# Replacing residues in a nanobody against an Acinetobacter surface-adhesin E family protein

Target, a surface-adhesin E family protein from Acinetobacter: MKAFILTIGFITSNLCYAADWKLVAESTDDVRTYLDIETLNYHSNDNSVSVWSKVNNIKEQLDSGVVTEYKTLDYYFCSSRTSTTVKGIAYDKQGNILETSDSTIGPSNIVPGSVEDTVFNYVCKNPKFGINTQMLKDDLIEES

Starting nanobody, numbered sequentially rather than by an antibody scheme: EVQLVESGGGLVQAGGSLRLSCVASGITARYNKMAWYRQPPGNERDWVATIEYDGTDSADSVKGRFTVSRDNAKNTLYLQMNSLEPEDTATYYCWDKYFLIWGQGTLVTVSS

Backbone model:
């Protein structure tokens, strides 16, 4: 009885620790974009929001293997309606890291009607008060 | 090896046109957010234009004059530059979001 409950608790705990990926877009080519809403973070010094994103259901051939998923750490600048990417990770279908990258780059405009525009509108709605992660969870499609 | 190689720069008179190319190798650029940046002599690198899967945008200073496009079959990003002005003189760089890489740049000089 106690051992069964502890086993369930540990399994549940491990599942809860996994990233909370919420689907934000799906292209006509079935490429899917997600946000890890547990990583949403507001930066008051420049009125920006950072978040990890992933793009999957892809096939990109590298010398090191076949990429099926990218993750990026993105910054959204709420005052200027611009974004930048500072980290990138490429994965194969087994979840192995094939490439990692870091960069500092000046921000660029967010393309109207794009996936980034959808993310911008969610994360920058009320940046002064922080991000309402529960409202974003309720509005986003769950990861399949 | 993922690489970006820019070409098509050169000397052109004001009012003229150029088309820049950025060939991606070691990756299919179909799904990627890609952009053009430029660095005028003695200045910082400035954003010029972005292409994503389902749209494009450009800086106000070039809007209506510059058009970014992509040929997925050739794995090539283009920047069509029309009505060039001397202030467009810069080294133009191609950039890829997922690998956070730059090309070597291609120099554009616009003479009055």
């Amino acid at each position: 009885m106690k051992a069964f409950i502890l086993t369930i608790g540990f399994i549940t705990s491990n599942l809860c620790y996994a990233a909370d990926w919420k689907l934000v877009a799906e292209s006509t080519d079935d490429v899917r974009t997600y946000l890890d809403i547990e990583t949403l973070n507001y930066h008051s010094n420049d009125n920006s929001v950072s978040v990890w994103s992933k793009v999957n259901n892809i096939k990109e051939q590298l010398d090191s293997g076949v990429v099926t998923e990218y993750k990026t750490l993105d910054y959204y600048f709420c005052s200027s309606r611009t974004s930048t990417t500072v980290k990138g990770i490429a994965y194969d279908k087994q979840g192995n890291i094939l490439e990692t990258s870091d960069s500092t780059i000046g921000p660029s405009n967010i393309v109207p009607g794009s996936v980034e525009d959808t993310v911008f509108n969610y994360v920058c709605k009320n940046p002064k008060f922080g991000i309402n992660t529960q409202m974003l969870k309720d509005d986003l499609i769950e990861e399949s | 090896e993922v690489q970006l190689v820019e070409s098509g720069g050169g000397l052109v008179q004001a009012g003229g046109s150029l088309r820049l190319s950025c060939v991606a190798s070691g990756i299919t650029a179909r799904y990627n957010k890609m952009a053009w940046y430029r660095q005028p002599p003695g200045n910082e690198r400035d954003w010029v234009a972005t292409i994503e899967y389902d749209g494009t945008d450009s800086a106000d200073s070039v809007k209506g004059r510059f058009t970014v496009s992509r040929d997925n079959a050739k794995n090539t990003l283009y920047l069509q530059m029309n009505s060039l002005e001397p202030e467009d003189t810069a080294t133009y760089y191609c950039w890829d979001k997922y690998f956070l890489i730059w090309g070597q740049g291609t120099l554009v000089t616009v003479s009055s």

All structures and binding effects here were predicted by computation, and none was measured experimentally.

## Trial 1: W95L

Replacing CDR3's W95 with leucine was predicted to be harmful, so the starting design remained the incumbent. Both side chains rested against target I105. Leucine offers less surface than tryptophan, but the contacts did not explain the setback.

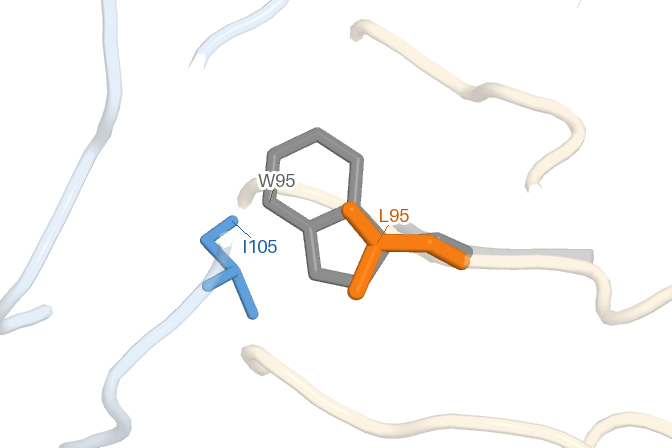
W95L beside target I105, with the old side chain gray, the new one orange and the target blue. In every panel, a dashed line is a polar contact in that particular model; a bond that most other predictions lack is treated as absent in the text.

## Trial 2: Y31H/G55D

With Y31H/G55D, the modelled interaction got stronger, and both replacements were kept. In CDR1, histidine preserved tyrosine's contacts with target V31 and I58 and added a hydrogen bond to target D29. In CDR2, D55 only skimmed the target's V111–S114 loop. Nearby, binder R30 lost its salt bridge to target D29. The histidine bond may have helped, but neither replacement was tested alone.

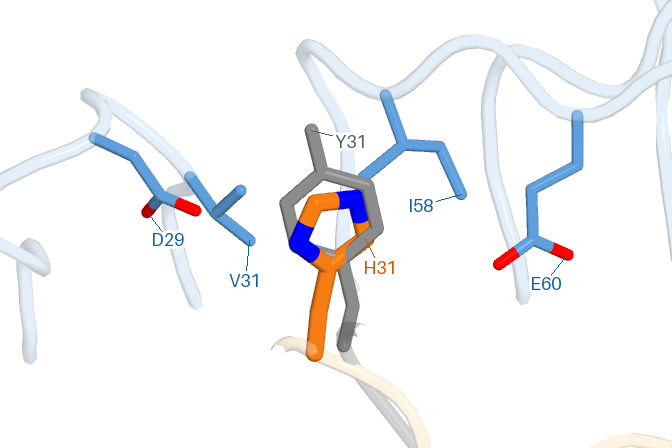
Y31H with target D29, V31, I58 and E60.

## Trial 3: Y53S/K97R/F99L

Y53S/K97R/F99L left predicted binding about the same and was not adopted. Serine gave up Y53's hydrogen bonds to target S27 and D29. Arginine, positive like lysine, maintained the salt bridges to target D74 and E116, while leucine retained phenylalanine's contacts with target L62 and Y70.

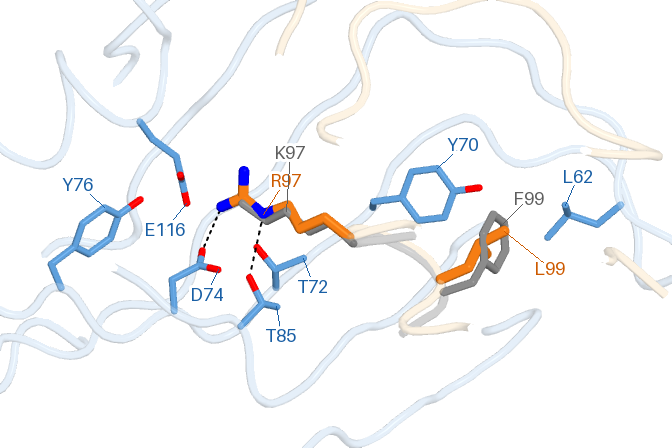
K97R and F99L among target L62, Y70, D74, T85 and E116.

## Trial 4: K97P

K97P was computed to be strongly unfavorable and was rejected. CDR3's lysine had lain against target T72 and T85 and paired with the acidic target residues D74 and E116. The proline variant could not be placed reliably on the target. Proline removes the charge and restricts the backbone, and either effect could have been responsible.

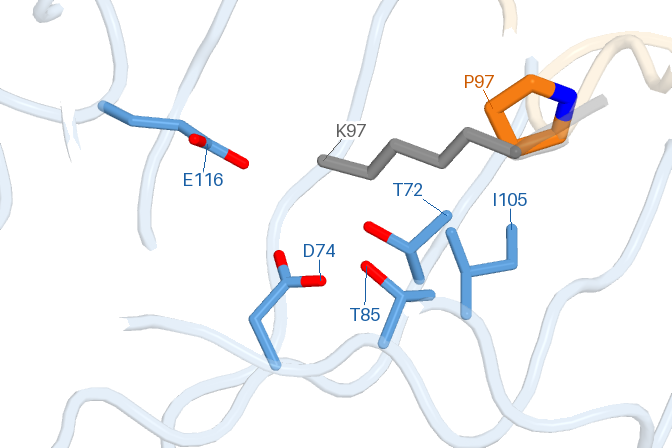
K97P with target T72, D74, T85, I105 and E116.

## Trial 5: T50S

T50S was predicted to be harmless but brought no gain, so the incumbent stayed. This CDR2 threonine had leaned on target V111. Serine, lacking its methyl group, only grazed target S108 and V111, suggesting that the methyl contributed little.

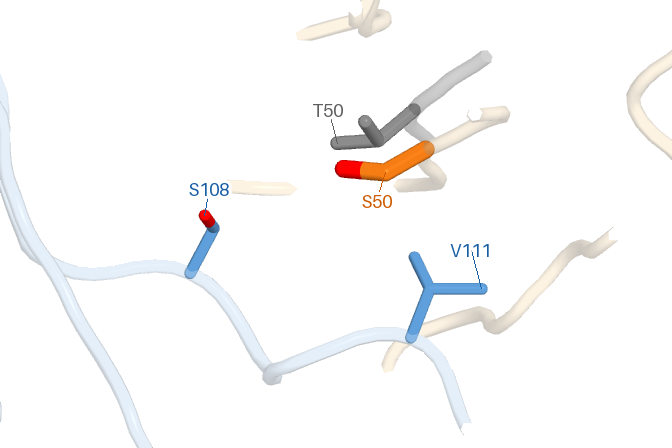
T50S near target S108 and V111.

## Trial 6: T50S/D55F/F99L

Predicted binding was stronger with T50S/D55F/F99L, which became the incumbent. F55 settled against target G113, where aspartate had made only glancing contact. Glycine leaves its backbone accessible, which can suit a flat ring. L99 kept the contacts with target L62 and Y70, binder V2 also reached that L62, and S50 again sat loosely. The new ring was a plausible contributor, although D55F was never isolated.

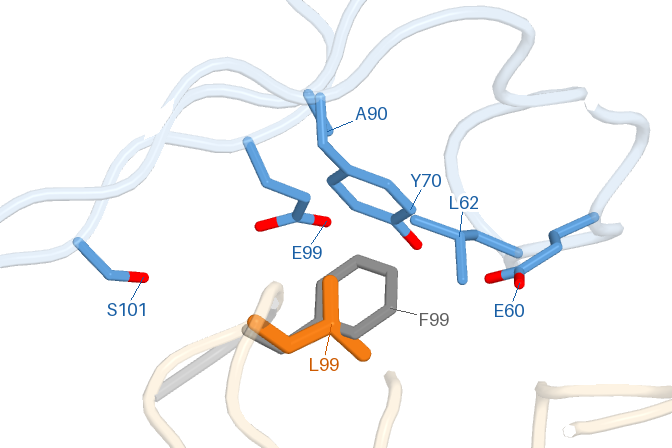
F99L with target L62, Y70, E99 and S101.

## Trial 7: S50D/D57F/L100F

The modelled interaction got much weaker with S50D/D57F/L100F, and the set was discarded. F57 lost aspartate's hydrogen bond to target N109, while D50 bonded to that residue's backbone. In CDR3, F100 reached target G88 and I105, and framework W47 lost contact with target S108. The new contacts evidently did not offset the costs, but no single replacement could be blamed.

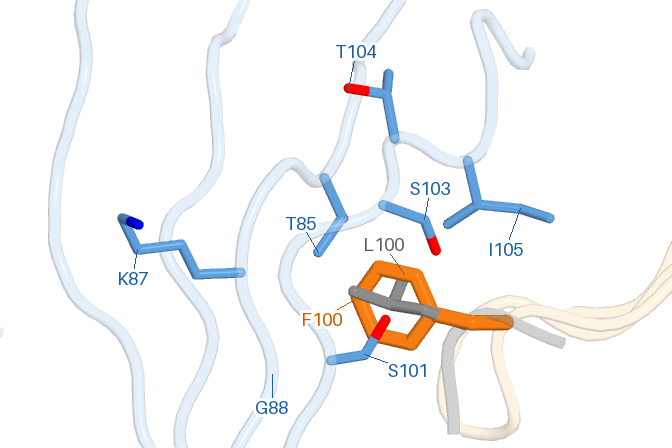
L100F among target T85, K87, G88, S101, S103 and I105.

## Trial 8: Y53F

Y53F was computed to be neutral and was not kept. Removing this CDR2 hydroxyl eliminated the hydrogen bonds to target S27 and D29, though the ring still met the serine. Such bonds may add little when water can satisfy the same groups.

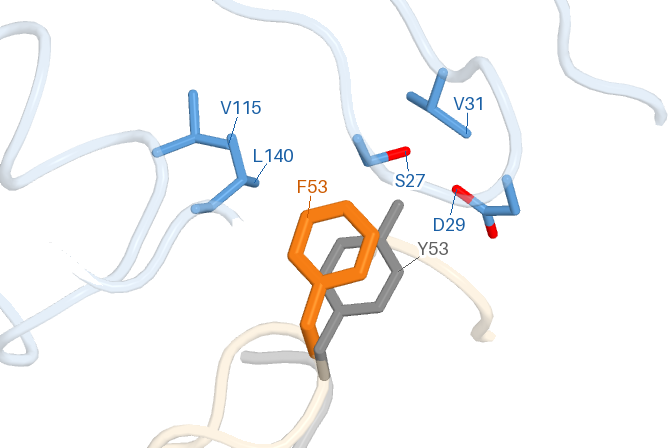
Y53F near target S27, D29 and V31.

## Trial 9: I27T/Y53K/Y98L

I27T/Y53K/Y98L was predicted to be harmful and was dropped. Binder position 27 stayed peripheral, and K53 found no lasting partner. CDR3's Y98 had spanned target V55, Y70 and T72, whereas leucine reached only Y70. Since Y53's contacts had seemed dispensable earlier, losing the broad ring at 98 was a reasonable but unproven explanation.

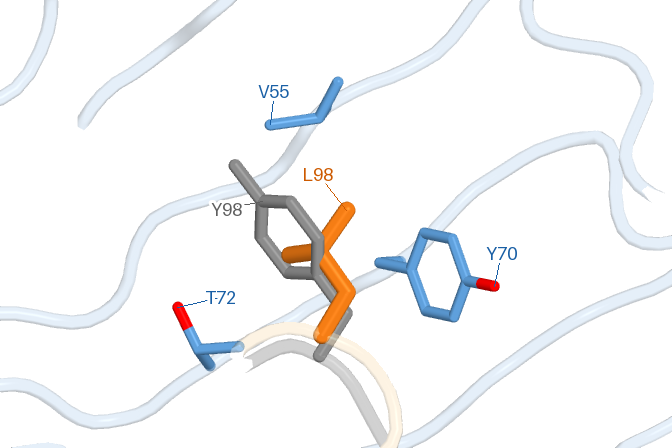
Y98L with target V55, Y70 and T72.

## Trial 10: D57A/S58N

Predicted binding was weaker after D57A/S58N, so neither was retained. Alanine still touched target V111 but lost aspartate's hydrogen bond to target N109 and its contact with target P112. N58 gave up serine's faint contact with the same N109. Together, they probably loosened CDR2's fit against this loop.

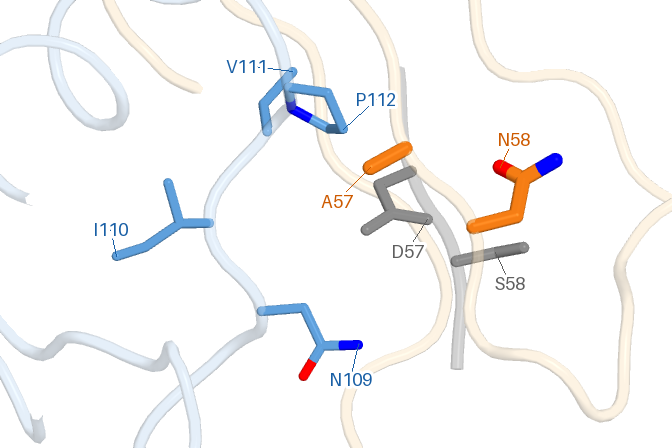
D57A/S58N beside target N109, I110, V111 and P112.

## Trial 11: D57Y/L99Q

D57Y/L99Q was computed to be highly unfavorable, and the incumbent stood. No trustworthy arrangement of the complex emerged, leaving the new contacts unknown. Tyrosine may have crowded the target's N109–P112 loop, or polar glutamine may have been a poor substitute for leucine against target L62 and Y70.

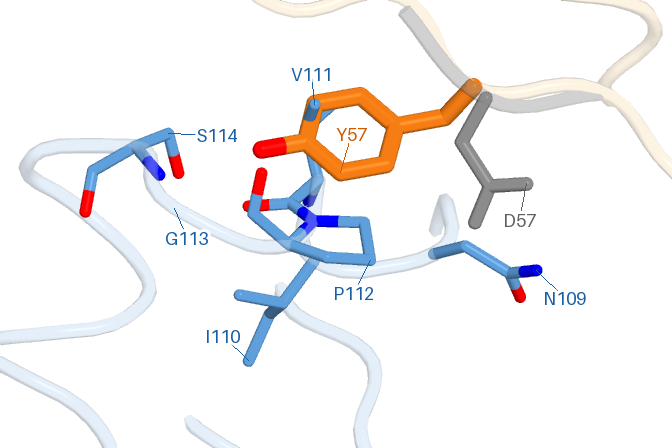
D57Y laid onto the earlier design's pose, beside target N109 through S114.

## Trial 12: W95T

W95T was predicted to be helpful and joined the incumbent. Threonine still met target I105. Framework Y37 gained contact with target G106 and P107, including a hydrogen bond to the latter's backbone, while binder L99 lost its backbone bond to target S101. Because leucine had been unfavorable here, shrinking the side chain was not sufficient. Threonine's short, polar, branched shape perhaps let the framework settle closer.

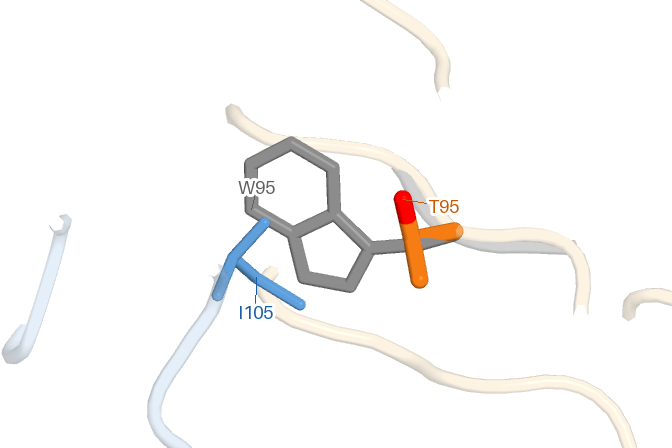
W95T next to target I105.

## Trial 13: E52A

E52A made little difference to predicted binding and was not adopted. The CDR2 glutamate had hydrogen-bonded to target S114 while sitting near the similarly charged target E116. Alanine removed both the bond and the likely repulsion, which may have cancelled out.

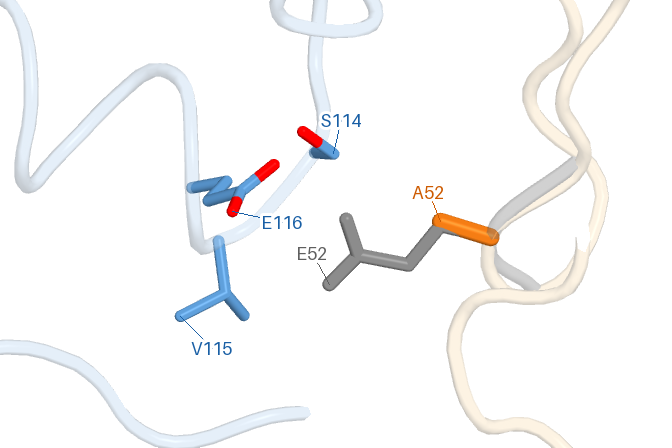
E52A with target S114, V115 and E116.

## Trial 14: D57E

The modelled interaction held steady with D57E, and the incumbent was unchanged. The longer glutamate lost the hydrogen bond to target N109 but stayed against target V111 and P112. That bond therefore seemed dispensable, at least when charge and packing were preserved.

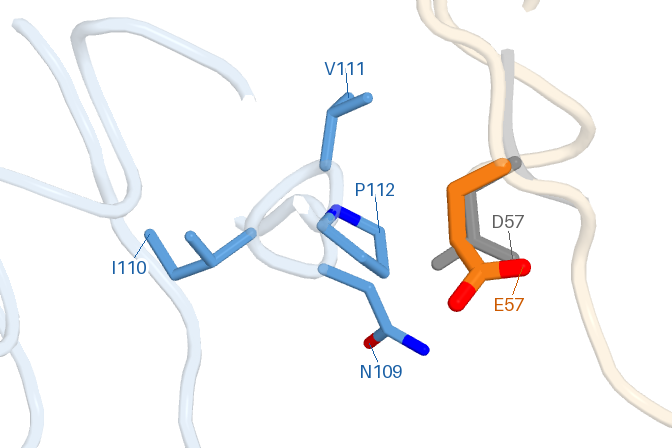
D57E beside target N109, I110, V111 and P112.

## Trial 15: A29I/R30K/Y53G

A29I/R30K/Y53G was predicted to be harmless, without a gain, and was set aside. I29 had no persistent partner, and K30, like arginine, only brushed target D29. Glycine erased Y53's contacts with target S27 and D29, again suggesting that this patch contributed little.

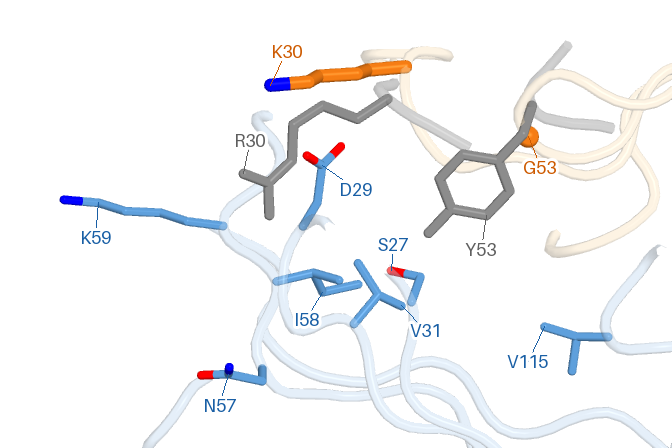
Y53G and R30K near target S27, D29, V31 and I58.

## Trial 16: A29I

Alone, A29I was also computed to be neutral and was not carried forward. The CDR1 alanine had scarcely reached target E60, and isoleucine made no stable contact. Its extra hydrophobic surface apparently found nothing on the target to cover.

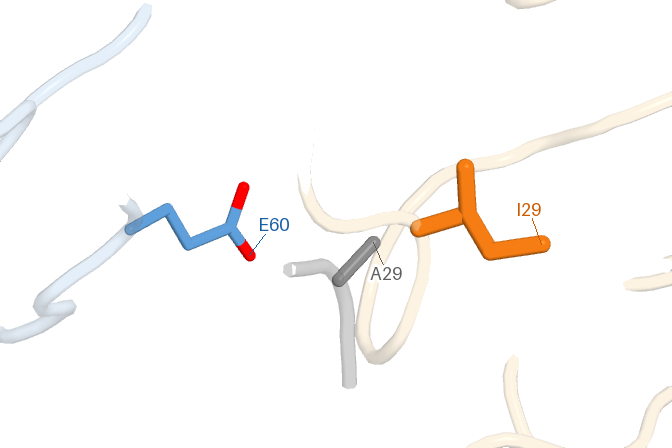
A29I near target E60.

## Trial 17: G26M/E52M/I101M

G26M/E52M/I101M left predicted binding essentially level, so the incumbent remained. M26 gained contact with target L62 as binder V2 lost it. M52 lay against target S114 without glutamate's hydrogen bond, and M101 stayed at the fringe of target I105. Binder K97 lost its salt bridge to target E116, so gains and losses may have balanced.

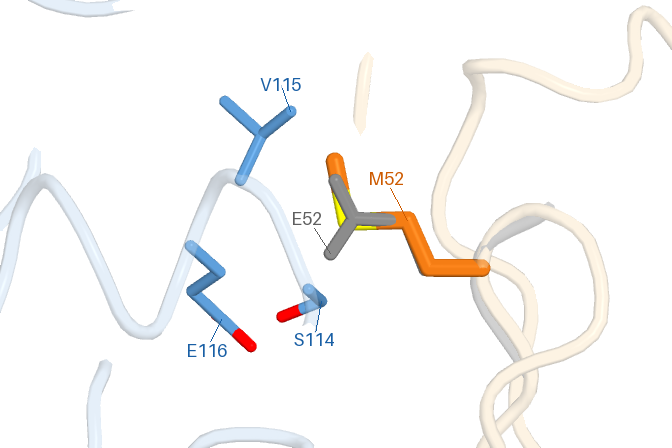
E52M with target S114, V115 and E116.

## Trial 18: E52I/Y53L/L99Q

Predicted binding was far weaker with E52I/Y53L/L99Q, which was rejected. The variant had no dependable placement on the target. Positions 52 and 53 had tolerated other replacements, whereas L99Q had appeared in another severe setback. Suspicion thus fell on putting a polar amide against target L62 and Y70, although L99Q was never tried alone.

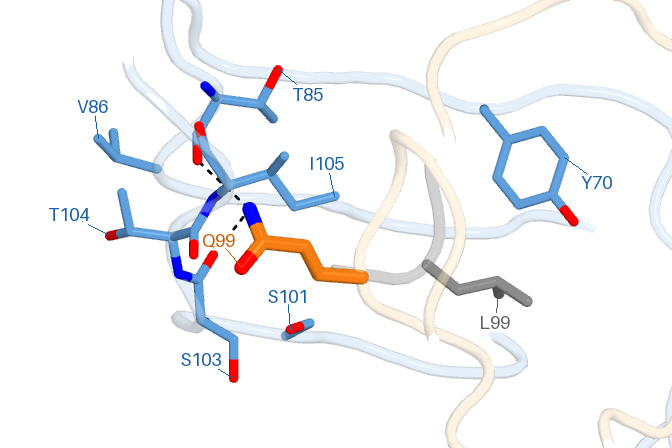
L99Q with target Y70, T85, S101, S103 and I105.

## The final design

The best design came from trial 12 and carried Y31H/T50S/G55F/W95T/F99L. Its predicted binding was much stronger than the starting nanobody's, and its interface was modelled with confidence.

Final sequence: EVQLVESGGGLVQAGGSLRLSCVASGITARHNKMAWYRQPPGNERDWVASIEYDFTDSADSVKGRFTVSRDNAKNTLYLQMNSLEPEDTATYYCTDKYLLIWGQGTLVTVSS

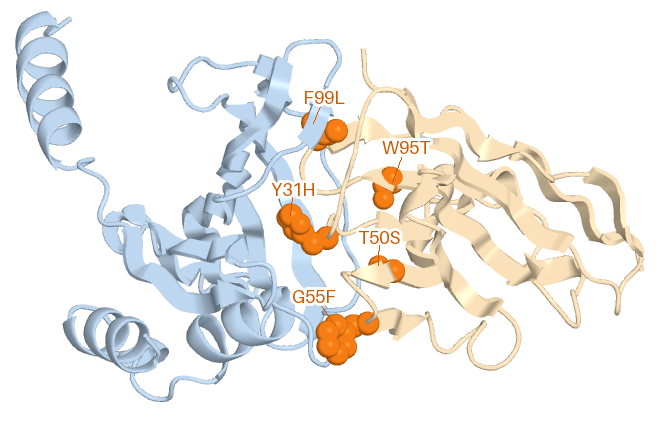
The final complex, with the target pale blue, the binder pale orange and side chains that differ from the start as orange spheres.

## What this target wants from a binder

In CDR3, the predictions favored a positive side chain at 97 facing target D74 and E116, and threonine over tryptophan or leucine at 95. Combined replacements also pointed, less firmly, to an aromatic ring at 98 and a hydrophobic residue at 99, both against target Y70. Binder L100 and framework Y37, W47 and W102 covered much of the target's S101–N109 stretch, though those framework positions were never varied.

Elsewhere, the favored design placed histidine at 31 against target I58, phenylalanine at 55 over target G113, and an acidic residue at 57 beside target V111 and P112. Binder positions 29, 52 and 53 tolerated several kinds of change between them, and 50 accepted serine or threonine.

The predictions argued most directly against proline at 97 and leucine at 95. They also disfavored combinations containing glutamine at 99, leucine at 98, or alanine or an aromatic residue at 57.